Designing a minibinder against a bacterial PQQ repeat protein

The surface this binder covers is a patch of mostly nonpolar side chains on neighboring beta strands and their loops, with an arginine and an aspartate at its edge. It belongs to a bacterial pyrrolo-quinoline quinone repeat domain-containing protein. The binder has 78 residues in three helices and starts with the first and third against the patch. Every structure and outcome here is a computational prediction, and none comes from an assay.

Target sequence: MASTQMPWVAGDAVFVVDVSNRLMALGRNDGEVRWVAELPNAARWSGPVLAGNQVWVVSSAGLLVGVDARGGQISSKVDLDTDVFVTPVVAGGRMYILSDDADLIALN

Starting binder: DKLSKEELEEEKERLKKPFKRLKKLLKKSGKSDRYDKKLNKIEDILERLFKNGSKGGARKAYQYFQKYMAIVIEALAQ

Folding the sequences together gives this model.
């Protein structure tokens, strides 16, 4: 199942999550792989989005994973206990996730 | 590459509740008039893309829904 994965561009890096459960950081101008983070197995990953020096992705089953943007280490895993198909939105210093059940989850 | 009739209806149903929630939130904020044209345009694009029934069209529809969500969320955060 393909997902609606969009690259996120921040500074000189581009972050991409693929169907193989990988989050990759690529050099913006040269395309060189800077790091690869292996994500837990999931049917689909949405994201990435940059917040607080972390790259955030969320699985279709609601597992929210934060990955250090510089080194690619997984630093956070949060189970939202709901299905999610959208990419998180960052606004006003908060991250928002809209669940498949139409609950708007605000995270600090 | 085409979605079956059942697959297409499932994709449309998935967006129904989230769309309704976002519209309700924006209306409650009192800002809906400021964004009506832009959001109505996105809704028209979504309807057209789902009418097409292609998998590529469905992927684009999710991208436009993501834009809709971002506009609403950013308006609420003002």
């Amino acid at each position: 199942m393909a997902s609606t994965q969009m690259p996120w561009v921040a500074g000189d890096a581009v972050f991409v999550v693929d169907v193989s459960n990988r989050l990759m950081a690529l050099g913006r101008n040269d395309g060189e792989v800077r790091w690869v983070a292996e994500l837990p197995n999931a049917a689909r990953w949405s994201g990435p989005v940059l917040a607080g020096n972390q790259v955030w992705v969320v699985s279709s089953a609601g597992l929210l994973v934060g990955v250090d943007a510089r080194g690619g280490q997984i630093s956070s895993k949060v189970d939202l206990d709901t299905d999610v198909f959208v990419t998180p939105v960052v606004a006003g210093g908060r991250m928002y996730i809209l669940s498949d059940d139409a609950d708007l989850i605000a995270l600090n | 590459d085409k979605l079956s009739k059942e697959e297409l209806e499932e994709e449309k149903e998935r967006l129904k509740k989230p769309f309704k929630r976002l519209k309700k939130l924006l209306k409650k904020s009192g800002k809906s008039d400021r964004y009506d044209k832009k959001l109505n345009k996105i809704e028209d694009i979504l309807e057209r893309l789902f009418k097409n029934g292609s998998k590529g069209g469905a992927r684009k529809a999710y991208q436009y829904f993501q834009k809709y969500m971002a506009i609403v969320i950013e308006a609420l955060a003002q």

Each step makes one or more mutations in the reference, meaning the best design so far, and compares the variant with it.

Is the R21K variant predicted to be a stronger binder than the reference, or a weaker one? A stronger one. Binder position 21, in helix 1, rests against the target's Ala102 as either arginine or lysine. Lysine keeps the positive charge with a smaller tip, which may fit more easily here, though the unchanged contact does not explain the gain. R21K enters the reference.

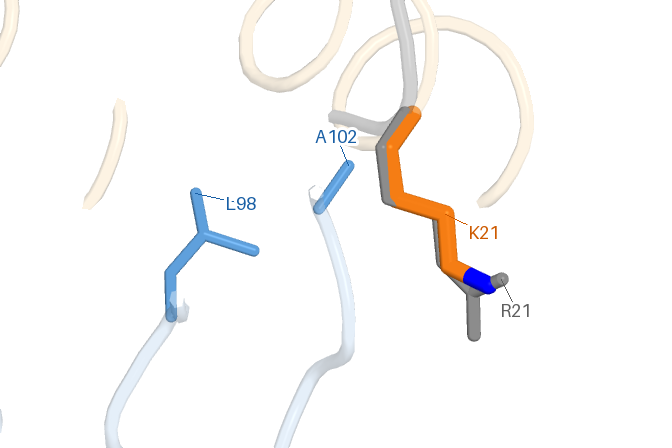
R21K near the target's Leu98 and Ala102, with the old side chain in gray, the new one in orange and target residues in blue. The close-ups each come from a single predicted structure, whose polar contacts are dashed; the text follows the consensus of the predictions, so the two can differ.

Is Y68F expected to raise binding? No, it lowers it sharply. Neither ring at this helix 3 position has a lasting contact with the target, yet the interface shifts. The binder's Pro18 and Phe65 lose the target's Phe85, while its Glu11 gains that ring and a salt bridge to the target's Arg44, and its Tyr62 gains a hydrogen bond to the target's Thr87. The missing hydroxyl may matter indirectly, through how the helices sit together. Tyr68 stays.

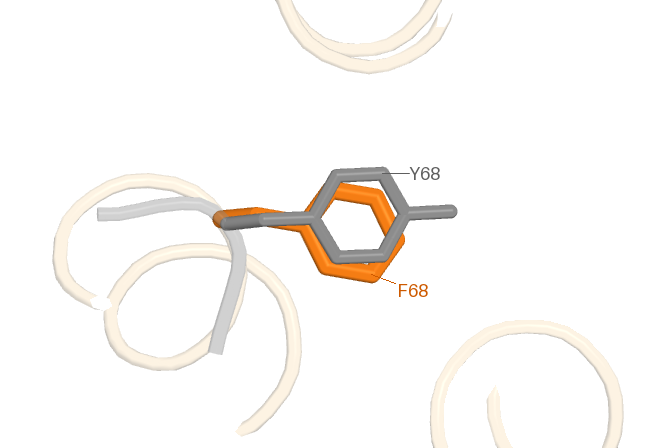
Y68F, with no target residue close enough to be drawn.

Does the P18I/Y62I variant outperform the reference at predicted binding? No, it falls far short. In the reference, Pro18 of helix 1 lies against the target's Phe85 and Leu98, and Tyr62 of helix 3 also meets Phe85. The variant cannot be placed reliably on the target, so its contacts are unknown. Changing two partners of Phe85 at once may be too disruptive, but neither mutation can be blamed alone. Both are dropped.

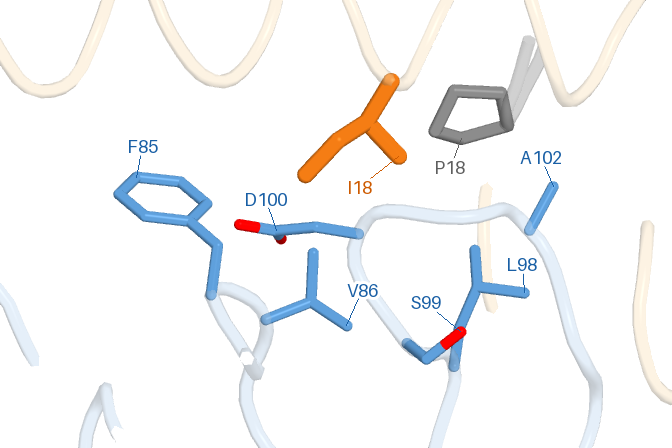
P18I beside the target's Phe85, Val86, Leu98 and Ala102.

Does Q66E/A77Y raise, lower or preserve modelled binding? It lowers it severely. Both positions are in helix 3, where Gln66 hydrogen bonds to the backbone of the target's Thr87 and Ala77 touches the target's Ala91. No dependable binding arrangement emerges for the variant. Glutamate cannot donate a hydrogen bond as glutamine does, and tyrosine needs far more room than alanine, so either could be responsible. The reference is unchanged.

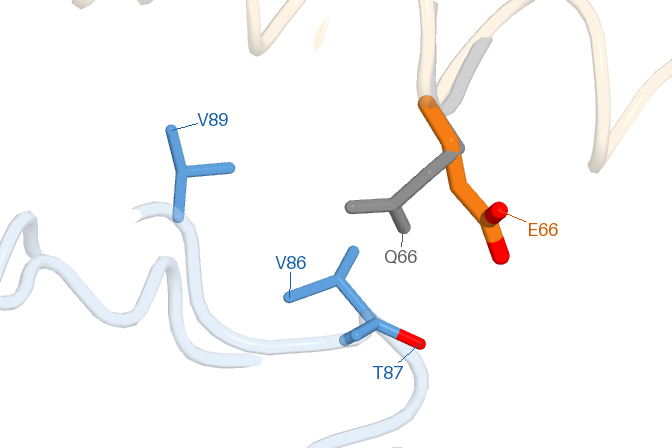
Q66E near the target's Val86, Thr87 and Val89, with the variant laid onto the earlier design's pose.

After N52Q/M69F, how well is the binder predicted to bind? Probably better than before. Position 52, in helix 2, stays clear of the target with either side chain. In helix 3, Met69 touches the target's Val86 and Leu98, whereas Phe69 keeps these and reaches Val89, Tyr96, Ile97 and Leu104 as well. A broad, rigid ring covering nonpolar strand surface is the likely source of the gain, although it is not tested alone. Both mutations carry forward.

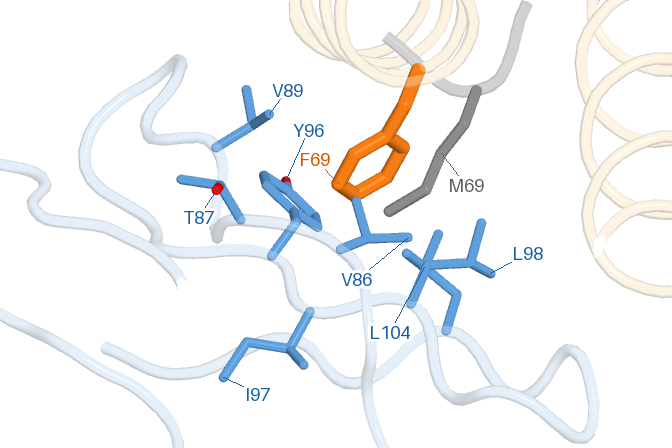
M69F among the target's Val86, Val89, Tyr96, Ile97, Leu98 and Leu104.

Which better describes the A70N/A77T variant in the predictions, stronger than the reference or weaker? Stronger. In helix 3, Ala70 sits against the target's Val89, which Asn70 only grazes. Further along, Thr77 keeps the alanine's contact with the target's Ala91 and adds Tyr96. Threonine's modest extra bulk may fill space beside that ring, though the two mutations share the credit. Both join the reference.

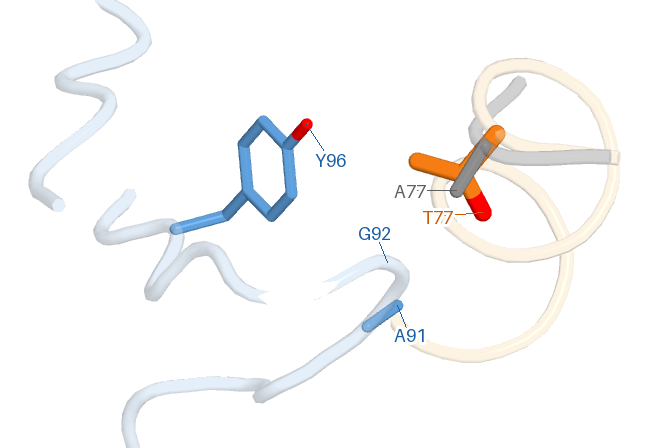
A77T next to the target's Ala91, Gly92 and Tyr96.

Does L25K/Y62F/F65L/F69M raise predicted binding? It doesn't; binding drops a long way. In the reference, Leu25 of helix 1 touches the target's Leu104, Tyr62 and Phe65 meet its Phe85, and Phe65 and Phe69 cover its Val86 and Leu98. The variant finds no convincing position on the target. Losing two aromatic rings and a hydroxyl while placing a charge beside a leucine plausibly undermines the nonpolar interface, but the effects cannot be separated. None of the four is kept.

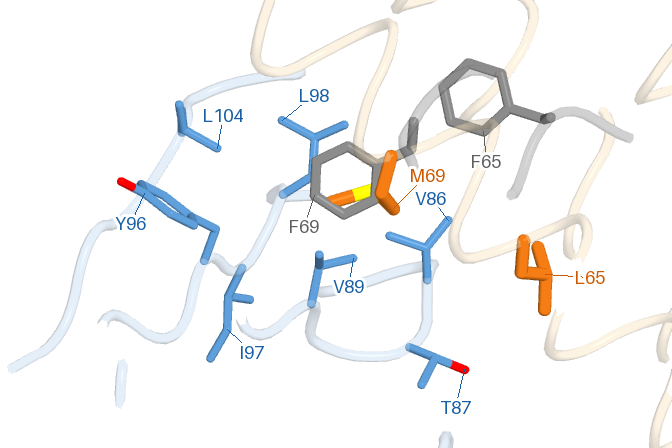
F69M and F65L with the target's Val86, Val89, Tyr96, Leu98 and Leu104.

Is the P18L/D44N/L46M/E74N variant expected to outperform the reference? Yes, it is. Pro18 touches the target's Phe85, Leu98 and Asp100, while Leu18 settles against Val86, Leu98 and Ala102. Binder positions 44 and 46, in helix 2, remain off the interface, and Asn74 in helix 3 just brushes the target's Ala91, which the glutamate does not reach steadily.

The surrounding contacts change too. The binder's Leu15, Tyr62 and Phe65 leave Phe85, its Lys17 gains a hydrogen bond to the backbone of the target's Asp100, and its Glu11 forms a salt bridge with the target's Arg44, although the binder's Arg14 also comes near that like charge. Leucine suits both a helix and a nonpolar surface, so P18L may be what reseats helix 1, but it is not isolated. All four mutations are adopted.

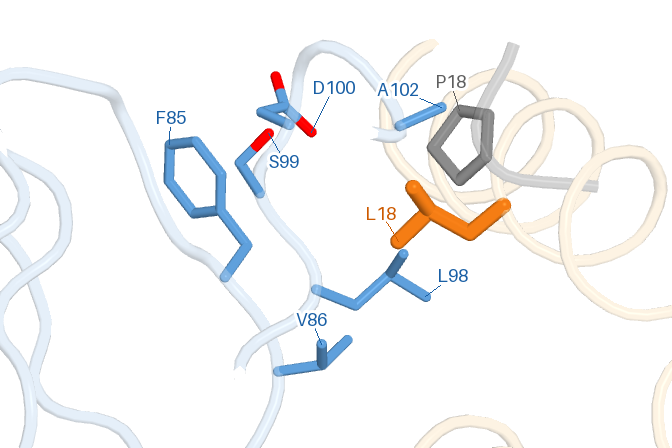
P18L with the target's Phe85, Val86, Leu98, Asp100 and Ala102.

Will K17M/K21R/L22Y/Q66P raise, lower or preserve computed binding? It lowers it greatly. In the reference, Lys17 makes a salt bridge and a backbone hydrogen bond with the target's Asp100, Lys21 touches Ala102, Leu22 touches Leu98, and Gln66 bonds to the Thr87 backbone. The variant has no trustworthy placement to compare. Methionine cannot form the salt bridge, tyrosine may crowd Leu98, and proline both removes the glutamine amide and tends to break helices. Any of these could contribute, and the whole set is discarded.

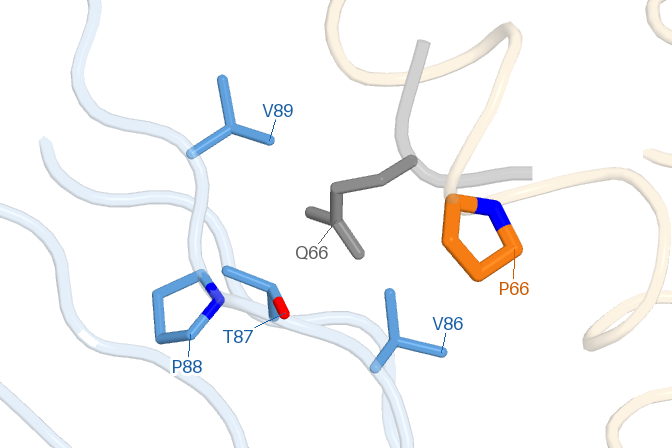
Q66P near the target's Val86, Thr87, Pro88 and Val89.

How well is the binder expected to bind after S32G/L49G? Probably about as well as before. Both positions lie in helix 2 and make no regular contact with the target before or after. Glycine can destabilize a helix, but no cost shows in predicted binding. With nothing gained, the reference stands.

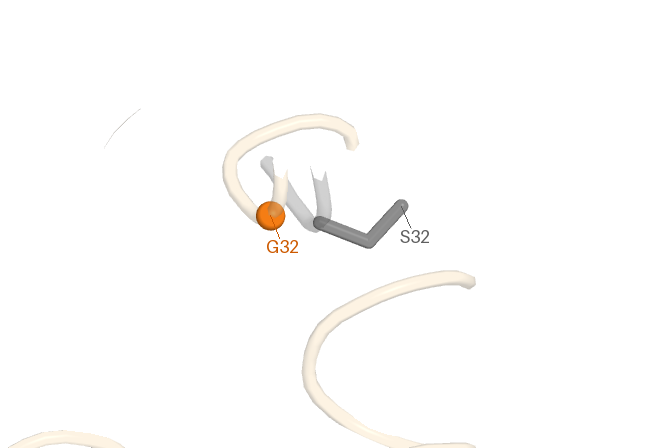
S32G, with no target residue near enough to show.

Is the K16E/N40S variant a stronger or a weaker binder than the reference? Neither; it is predicted to bind about equally. Position 16 in helix 1 and position 40 in helix 2 stay out of contact with the target. That probably explains why even a charge reversal next to the binder's Lys17 is tolerated. Neither mutation is retained.

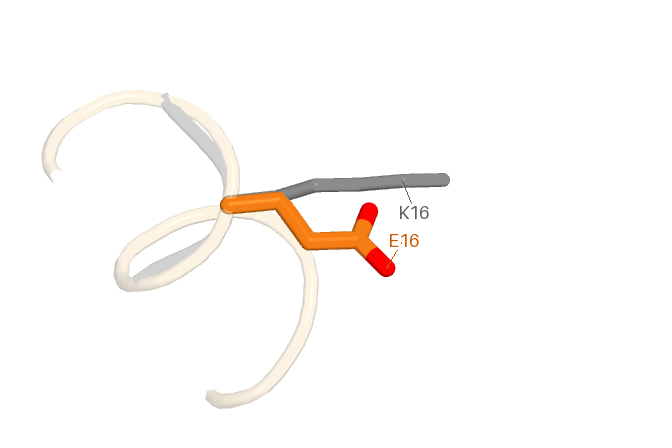
K16E, with no target residue within drawing range.

Is L49G/R59M predicted to raise binding? No, binding is essentially flat. Position 49 again lies away from the target. In helix 3, Arg59 has no steady partner, and Met59 only skims the target's Ser3 and Thr4, apparently too lightly to matter. The reference stays as it is.

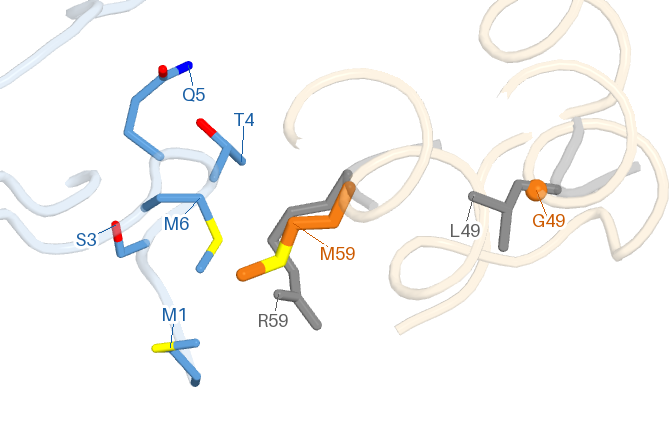
R59M and L49G, with the target's Met1, Ser3, Thr4, Gln5 and Met6.

Does the L18H/K21A variant outperform the reference in modelled binding? No, it underperforms. Like leucine, His18 touches the target's Val86 and Leu98, but it trades Ala102 for Asp100 and adds a hydrogen bond to the backbone of Ser99. Ala21 still reaches Ala102. A more polar residue at 18 and a shorter one at 21 may cover this nonpolar spot less well, and the new hydrogen bond does not rescue the pair. Leu18 and Lys21 remain.

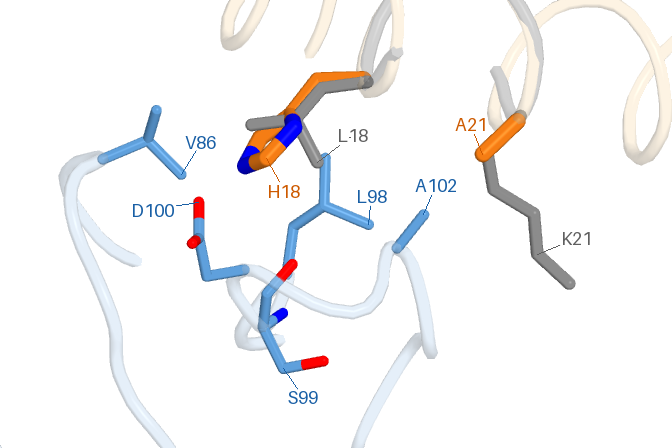
L18H and K21A beside the target's Val86, Leu98, Ser99, Asp100 and Ala102.

Is K2R/E11V/K21R/T77A expected to raise, lower or preserve binding? To lower it. Position 2, in a loop, is off the interface either way. Val11 loses the glutamate's salt bridge to the target's Arg44, and Ala77 touches the target's Ala91 in place of Tyr96. Arg21 keeps Ala102 and adds a hydrogen bond to its backbone. Elsewhere, the binder's Lys17 loses its salt bridge to the target's Asp100, while Leu18 and Phe69 pick up some contacts. The lost charge pairs may explain the decline, as may undoing R21K and A77T. The variant is set aside.

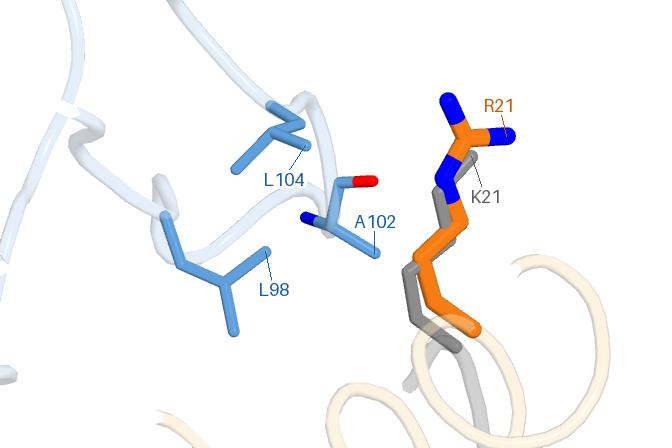
K21R near the target's Leu98, Ala102 and Leu104.

After K21P, how well does the binder bind in the prediction? Probably far less well than before. Pro21 still touches the target's Ala102, but the binder's Glu11 loses its salt bridge to the target's Arg44, and Lys17 no longer rests against the target's Asp100. Leu18 and Phe69 gain contacts without making up the loss. Proline lacks the backbone hydrogen a helix relies on, so it may distort helix 1 here and displace those charged residues. Lys21 is kept.

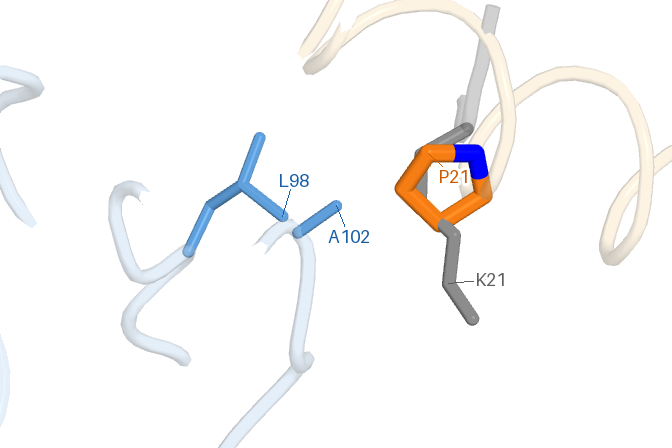
K21P near the target's Leu98 and Ala102.

Is the K28Q variant predicted to be stronger than the reference, or weaker? Neither; the two are about equivalent. Neither lysine nor glutamine at this helix 1 position engages the target, so the charge seems dispensable. The mutation is not carried forward.

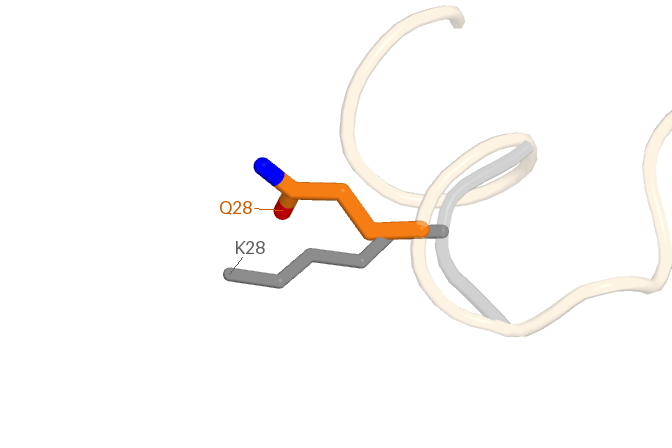
K28Q, with no target residue close enough to appear.

The best design overall carries P18L/R21K/D44N/L46M/N52Q/M69F/A70N/E74N/A77T. It is predicted to bind far better than the starting binder, with a confidently modelled interface.

Final binder: DKLSKEELEEEKERLKKLFKKLKKLLKKSGKSDRYDKKLNKIENIMERLFKQGSKGGARKAYQYFQKYFNIVINALTQ

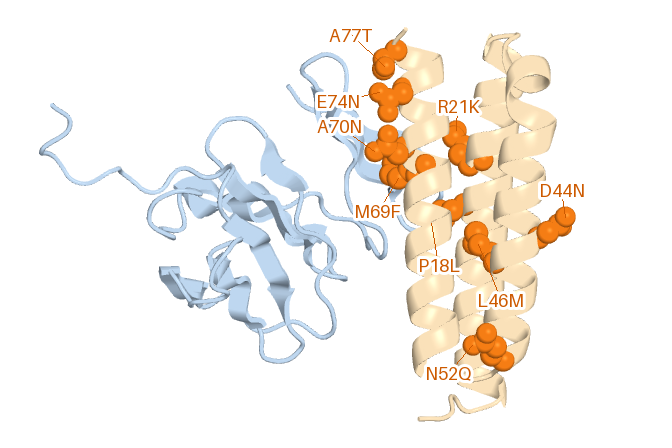
The whole final complex, with the target in pale blue, the binder in pale orange and side chains that differ from the start as orange spheres.

For this target, the predictions favor nonpolar cover over Val86, Val89, Leu98 and Leu104. The binder supplies it with leucines at 18 and 22, phenylalanines at 65 and 69, and isoleucine at 73, while a compact threonine at 77 meets the target's Tyr96. Around that center they favor keeping the binder's polar partners: Gln66 for the target's Thr87 backbone, Glu11 and Tyr62 for its Arg44, and Arg14 and Lys17 for its Asp100. Most of these preferences rest on contacts and grouped mutations. Single mutations support lysine over arginine or proline at binder position 21, and tyrosine over phenylalanine at 68, even though that residue has no steady target contact.

The predictions argue against putting proline into the contacting helices, shrinking the central aromatic side chains together, or giving up the charge pairs at the edge. Mutations at binder positions 16, 28, 32, 40, 49 and 59 offer little expected change in binding.